# Fitting a minibinder to the sheet of a DUF503 protein

The surface we care about is one face of the β-sheet in a DUF503 domain-containing protein. It mixes hydrophobic side chains with small polar ones, and has glutamates at one side and the end of a helix at the other. Our 86-residue minibinder laid its first helix across this face, with its second and fourth helices alongside.

Here is the target: MIRTCLIEFELYFPYIVSIKEHRKIMQAIISNIKKQNISVLEILNKNIRSSTLYLSAVKENEVDIHRLYDYYINFFLDRPDIRLISYNIEIY

And here is the starting binder: SSRKRAILFALIFLQAIEQYEEEGLTLEEMMEKFEVYAKALGFEITEEVEKVAYEFLKAFIDNNLDDQELLEALESNPIFSKLFEQ

The two are predicted to dock like this:
Amino acid sequence: MIRTCLIEFELYFPYIVSIKEHRKIMQAIISNIKKQNISVLEILNKNIRSSTLYLSAVKENEVDIHRLYDYYINFFLDRPDIRLISYNIEIY
Amino acid sequence: SSRKRAILFALIFLQAIEQYEEEGLTLEEMMEKFEVYAKALGFEITEEVEKVAYEFLKAFIDNNLDDQELLEALESNPIFSKLFEQ
């Protein structure tokens, strides 16, 4: 059954000192996500060291949505430059 | 929450743009695909909503609107406010 989702990641950037560094890191990540046919939107905060990232995708089944979710959870957990503060998913 | 619904709407909008760019569709064709996605997720697309969404789509494609500005416009425009209160 075809499913859609809304994925939310709360991200913290402990080592950056400028918004330019934040944008450089996130532009690379966002560009790669878009190449995977995943819709993505970043919400910037006043704190240059934090942001919220939303992903949405359409998949043929719920298993593929969970695989995508797990993939990006691990992607952010494995990075030394970003701390994954929280994550959530809604499936439709 | 109304904020999550606005974000979901913006994401559908952005997805429609990315798919249309790959296929070389017209603005009208992009709008039709967007409406199908939005209605499938429970958004009521009235003629008034459709007209404003079309103008946002055009502005985005013309590089006169970015994704942050799109979300802000969706959240501040009263035409969309009832749409997101679900």

Every structure and outcome I describe was predicted by a structural model, so treat each as plausible but untested. Each design was built on, and compared with, the best one so far, which I call the reference.

## 1. R5K/L8H/E23Q/I45V

Among these binder positions, only L8, on helix 1, had a steady partner, target Y92. My guess from the model is that the combination weakened binding, so the starting design stayed the reference.

H8 lay against target L6 and Y92 and hydrogen-bonded to S56, while the other new residues made no lasting contact. These contacts do not explain the loss, and we cannot blame any single mutation.

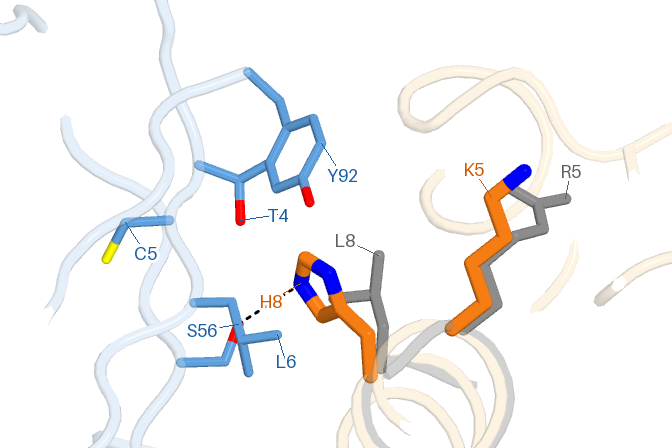
L8H and R5K are shown with target T4, C5, L6, S56 and Y92, with old side chains gray, new ones orange and the target's blue. Throughout, dashed lines are the polar contacts of just the one model drawn; some don't hold up in repeat predictions, and the text doesn't count them.

## 2. E18M

Farther along helix 1, binder E18 rested against target K34. With methionine there, the binder was predicted to hold more tightly, and it became the reference.

M18 kept target K34 and added N37, I38 and S39, although helix 4 lost some contacts. A flexible, uncharged side chain probably settled more easily where the target's helix leads into a strand.

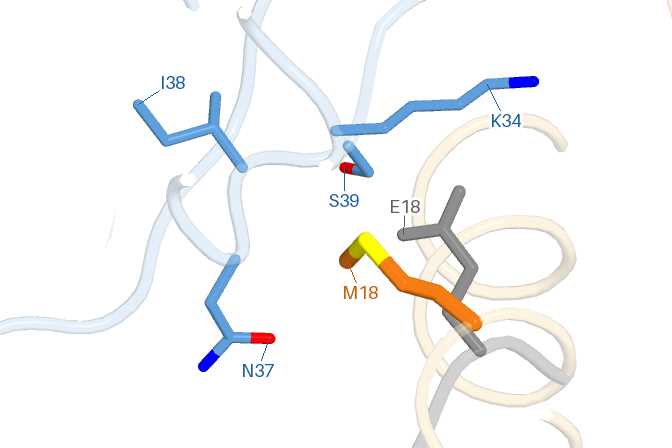
E18M is shown with target K34, N37, I38 and S39.

## 3. F80L

Binder F80, in helix 5, had no regular contact with the target. At a glance, the prediction for leucine looked neutral, and the reference stood. L80 found no partner either, which presumably explains the indifference.

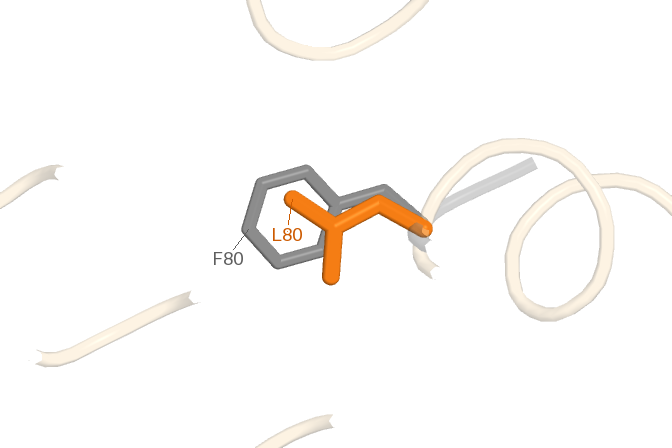
F80L is shown, with no target residue near enough to draw.

## 4. L8V

This mutation shortened the binder leucine that leaned on target Y92. With L8V, computed binding came out weaker than for the reference. Valine only grazed target L6, so it was probably too short to bridge the gap to Y92.

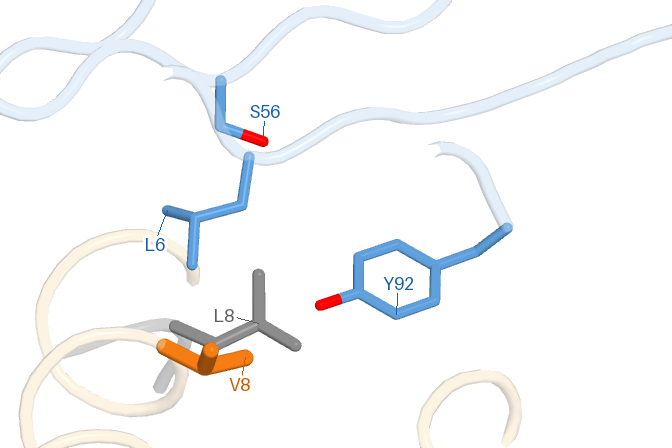
L8V is shown with target L6, S56 and Y92.

## 5. I7V/L11Y/D67I/Q68K

Binder I7 touched target Y54, and binder L11 sat on target S39, V40, Y54 and S56, its backbone hydrogen-bonded to S39. On helix 4, D67 and Q68 only brushed the target. In sum, this was a large predicted setback.

The model could no longer place the binder reliably. I suspect tyrosine was too bulky for the leucine's seat, though that mutation was not tested alone.

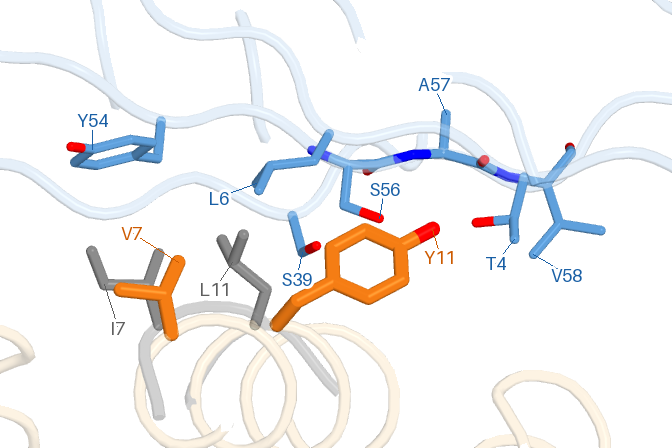
L11Y and I7V are overlaid on the earlier pose, near target S39, Y54, S56 and V58.

## 6. K4E

Binder K4, early in helix 1, lay against target L6 and formed a salt bridge with E90. For predicted binding, reversing its charge was harmful. E4 held no steady contact, most likely because target E90 now repelled it.

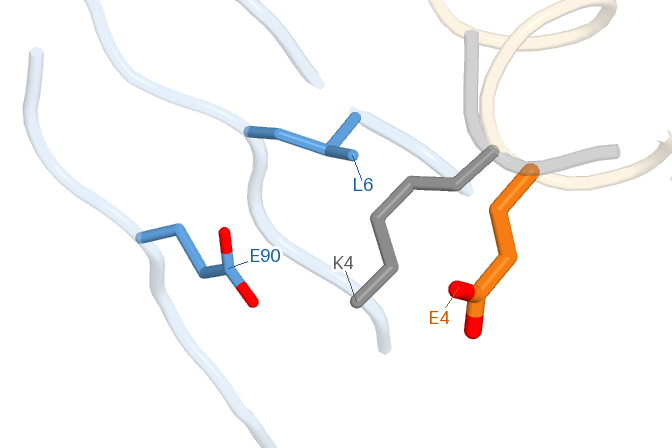
K4E is shown with target L6 and E90.

## 7. K4R/I7V/L14Q/D67Q

In the reference, binder K4 met target L6 and E90, I7 met target Y54, L14 met target L41, and D67 skimmed the surface. My reading of the prediction is that these mutations weakened binding greatly.

Yet R4 formed salt bridges with target E8 and E90, V7 kept Y54, and both glutamines hydrogen-bonded to the backbone of target V40. Perhaps burying polar groups cost more than those bonds repaid, but the contacts alone give no answer.

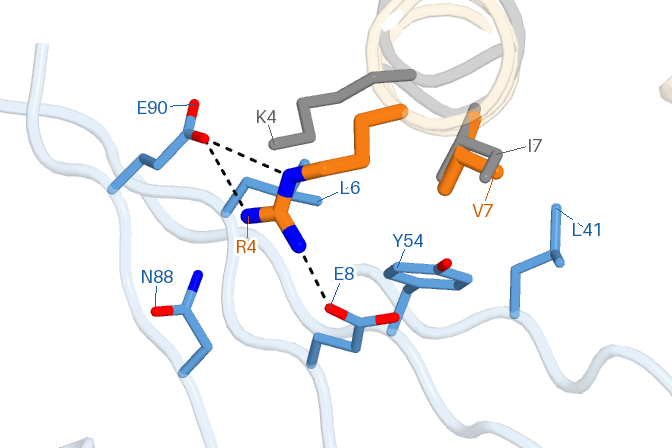
K4R and I7V are shown with target L6, E8, Y54 and E90.

## 8. L8H/Q19N/E22K/K33R

Binder L8 touched target Y92, E22 hardly reached target N37, and Q19 and K33 had no steady partners. The modelled binder was likely tighter than the reference and replaced it, carrying all four mutations forward.

H8 nestled against target L6 and Y92 and hydrogen-bonded to S56 and the C5 backbone. Binder K22 bonded to target N37 and the K34 backbone, while N19 and R33 stayed unengaged. Histidine seems suited to this partly polar patch, but it also appeared in the unsuccessful design 1, so the credit belongs to the group.

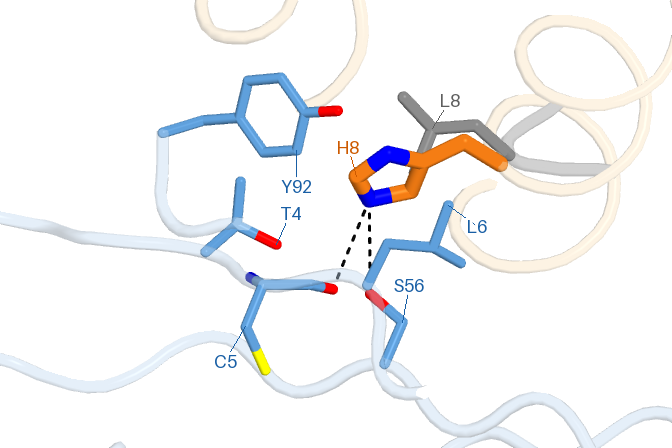
L8H is shown with target T4, C5, L6, S56 and Y92.

## 9. A10M/L11M/L14Q/M18H

Along helix 1, A10 and L14 made glancing contact, L11 sat centrally on the sheet, and M18 covered target K34, N37 and I38. A quick look at the prediction suggested that binding suffered badly.

M10 reached target L41, M11 kept most of the leucine's partners, and Q14 remained marginal. H18 scarcely met the target, and binder K22 lost its hydrogen bonds, so that end of the helix may have loosened.

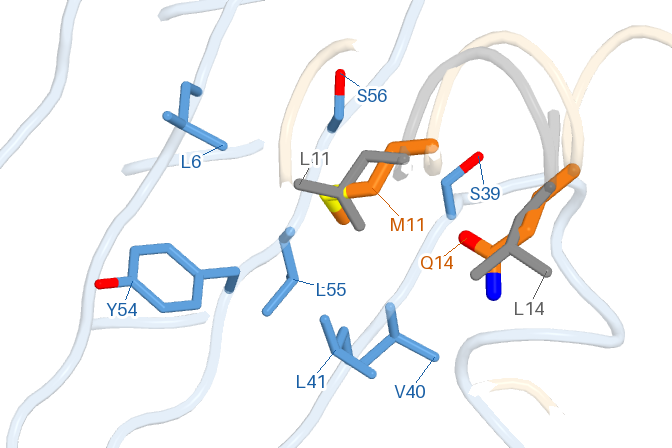
L11M and L14Q are shown with target S39, V40, L41, Y54 and S56.

## 10. H8L/M18I/N19E/N77D

Binder H8 had been bonding to target C5 and S56, and M18 covering target K34, N37 and I38. Binder N19 and N77 had no steady partners. With these mutations, computed binding came out far weaker.

L8 retained target L6 and Y92, but its side chain could not hydrogen-bond. I18 touched target N37 and S39 while losing K34 and I38, and the new acidic residues made little or no contact. The losses at either 8 or 18 could have mattered.

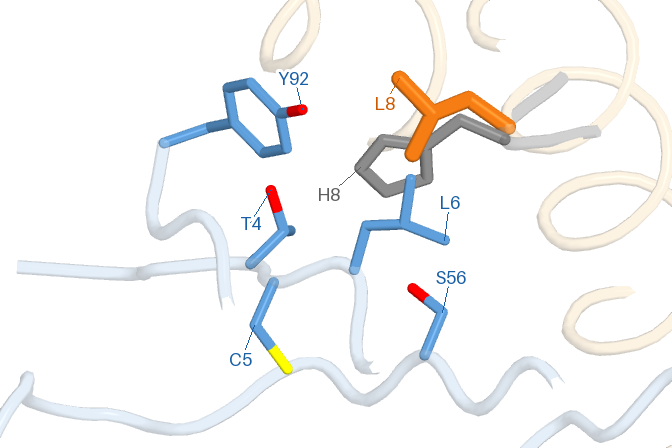
H8L is shown with target C5, L6, S56 and Y92.

## 11. I7Y/L11G/K22E/L41W

Binder I7 and L11 lay on the sheet around target Y54, and K22 bonded to target K34 and N37. The binder's own L41, in helix 2, touched target T4 and Y92. The computed verdict was a severe setback.

No trustworthy pose emerged. Stripping the central leucine while adding large rings elsewhere plausibly spoiled the fit.

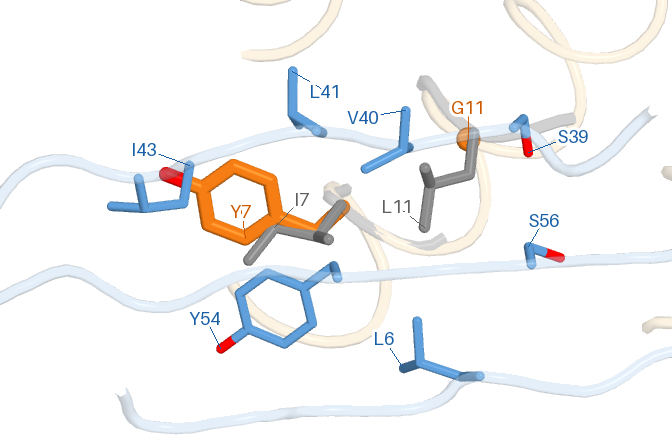
L11G and I7Y are overlaid on the earlier pose, near target S39, L41, I43 and Y54.

## 12. H8K/A10W/L11Y/K22T

These mutations replaced the binder's hydrogen-bonding H8 and K22, its central L11, and A10, which just reached target L41. For modelled binding, they were very harmful.

Again the binder's placement was uncertain. This design shared L11Y with design 5, which hints at crowding there without proving it.

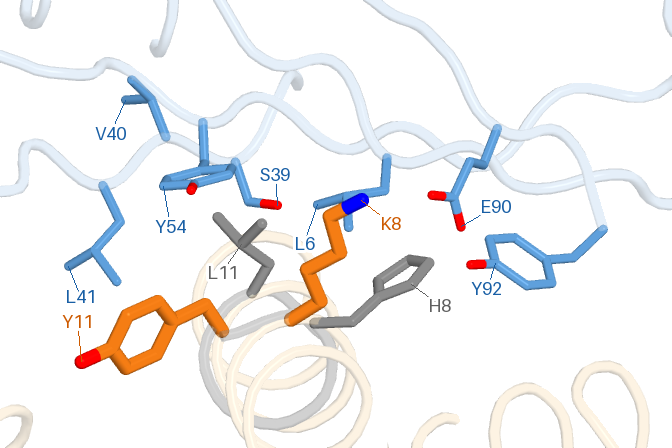
L11Y and H8K are overlaid on the earlier pose, near target L6, S39, Y54 and Y92.

## 13. Y37R

Binder Y37, in helix 2, rested on target V58. My guess from the model is that arginine left binding about unchanged, so design 8 remained the reference.

R37 still touched V58, perhaps using its hydrocarbon stem in place of the ring. Binder H8 lost its hydrogen bonds without evident cost, a warning against leaning too hard on individual bonds.

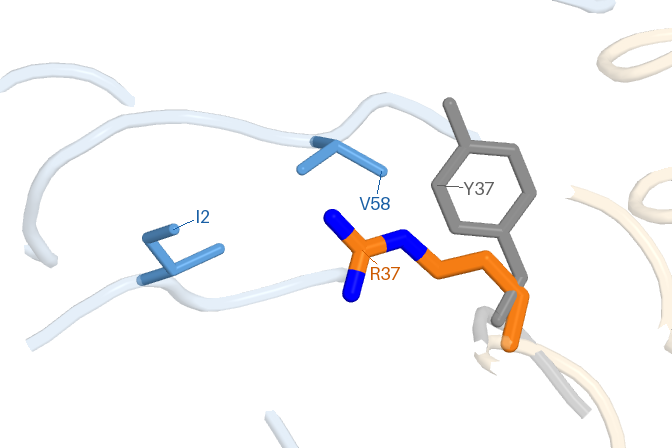
Y37R is shown with target I2 and V58.

## 14. H8Y

Here a larger ring replaced binder H8, which touched target L6 and Y92 and bonded to C5 and S56. The binder was predicted to be looser than the reference.

Of those partners, Y8 kept only L6. Tyrosine was probably too long to place its polar group where histidine did.

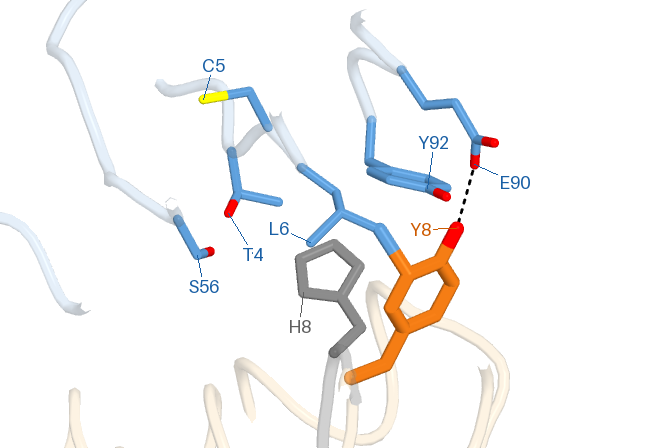
H8Y is shown with target C5, L6, S56 and Y92.

## 15. M18H

Binder M18, lying across target K34, N37 and I38, now changed alone. On a quick reading, histidine hurt predicted binding greatly.

H18 hydrogen-bonded to target N37 but gave up K34 and I38, and binder K22 lost its bonds. This site seems to prefer a pliable nonpolar chain to a polar ring, which may also account for much of design 9.

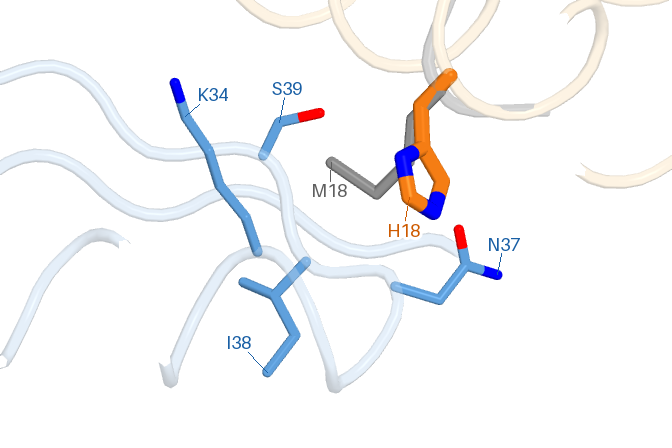
M18H is shown with target K34, N37, I38 and S39.

## 16. H8R

This mutation put arginine into binder H8's niche among target C5, L6, S56 and Y92. With it, modelled binding came out far weaker than for the reference.

R8 held only Y92, and binder L11 lost target Y54. A long, charged side chain probably fitted this niche poorly and disturbed its neighbour.

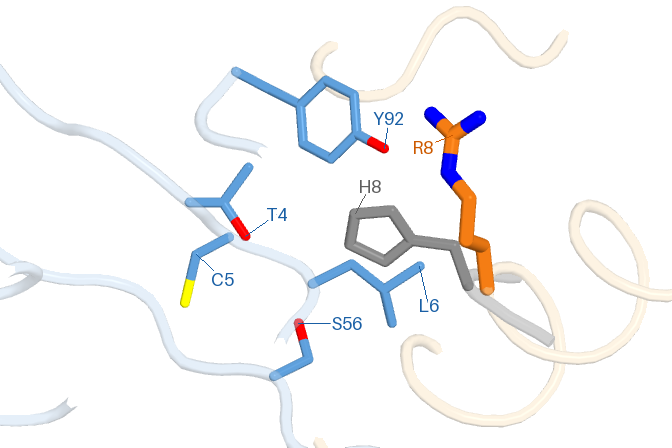
H8R is shown with target C5, L6, S56 and Y92.

## 17. L71F

Binder L71, in helix 4, had only faint contact with target I43. In sum, phenylalanine was a neutral change in the prediction and was not kept. F71 lay against target L41 and I43, so extra contact on this flank apparently bought little.

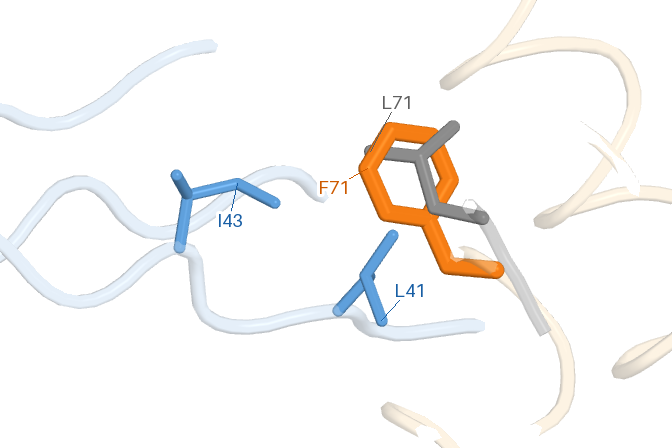
L71F is shown with target L41 and I43.

## 18. K22Q

Binder K22 hydrogen-bonded to target N37 and the K34 backbone. For predicted binding, glutamine was inconsequential, and the reference stood.

Q22 only brushed those residues, while binder Q15 gained a bond to target N37. Either that compensated, or the lysine's bonds were worth little.

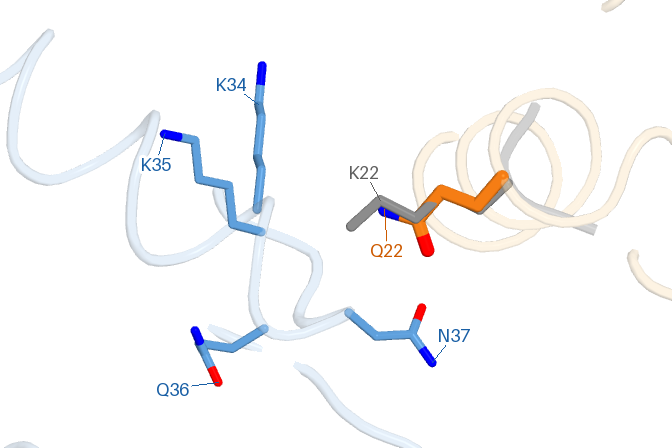
K22Q is shown with target K34, K35, Q36 and N37.

## 19. L41G

This mutation removed the side chain of binder L41, which rested on target T4 and Y92. My reading of the model is that it strengthened binding greatly, and this design became the reference.

G41 hardly touched either residue, but contacts shifted elsewhere. Binder H8 gained a hydrogen bond to target T4, L14 regained target L41, and K4 moved its salt bridge from target E90 to E8. Meanwhile M18 lost target I38, and K22 its bond to target N37. Removing bulk from helix 2 may have let helix 1 seat better.

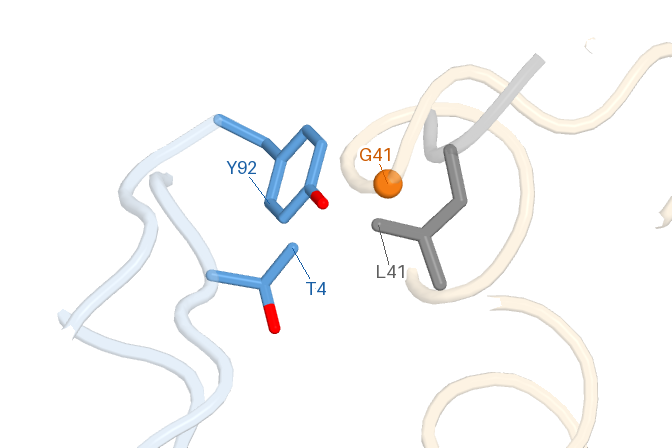
Binder L41G is shown with target T4 and Y92.

## What this target wants

The best design overall was design 19, carrying L8H/E18M/Q19N/E22K/K33R/L41G. It had a confidently modelled interface and was predicted to bind far better than the start.

Here is its sequence: SSRKRAIHFALIFLQAIMNYEKEGLTLEEMMERFEVYAKAGGFEITEEVEKVAYEFLKAFIDNNLDDQELLEALESNPIFSKLFEQ

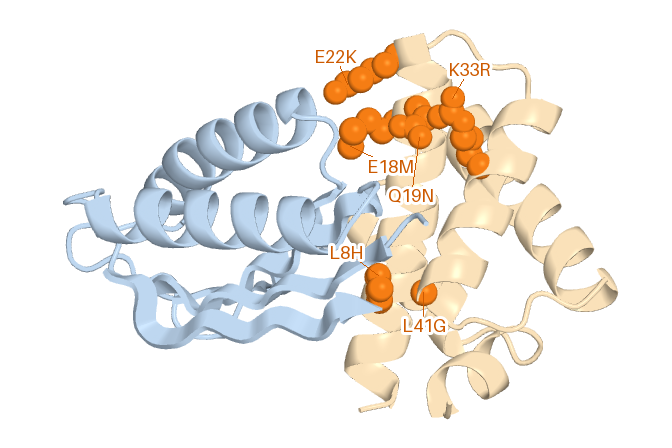
The whole final complex is shown with the target pale blue, the binder pale orange and side chains that differ from the start as orange spheres.

The predictions favored an interface carried by binder helix 1. At position 4, they preferred lysine to glutamate opposite target E8 and E90. At position 8, they favored histidine, a compact ring able to meet target L6 and Y92 while hydrogen-bonding to T4, C5 and S56. At position 18, they favored flexible, nonpolar methionine beside target K34 and N37. Hydrophobic I7, L11 and L14 of the binder covered the sheet around target L41 and Y54. Every design that altered them fared much worse, though none changed them singly.

Beyond that helix, the predictions favored glycine over leucine at binder position 41 and were indifferent to the mutations tried at 37, 71 and 80. They argued against valine, tyrosine or arginine at 8, histidine at 18 and, less certainly, tyrosine at 11. They also gave no reason to add contacts for their own sake, since the largest predicted gain came from taking a side chain away.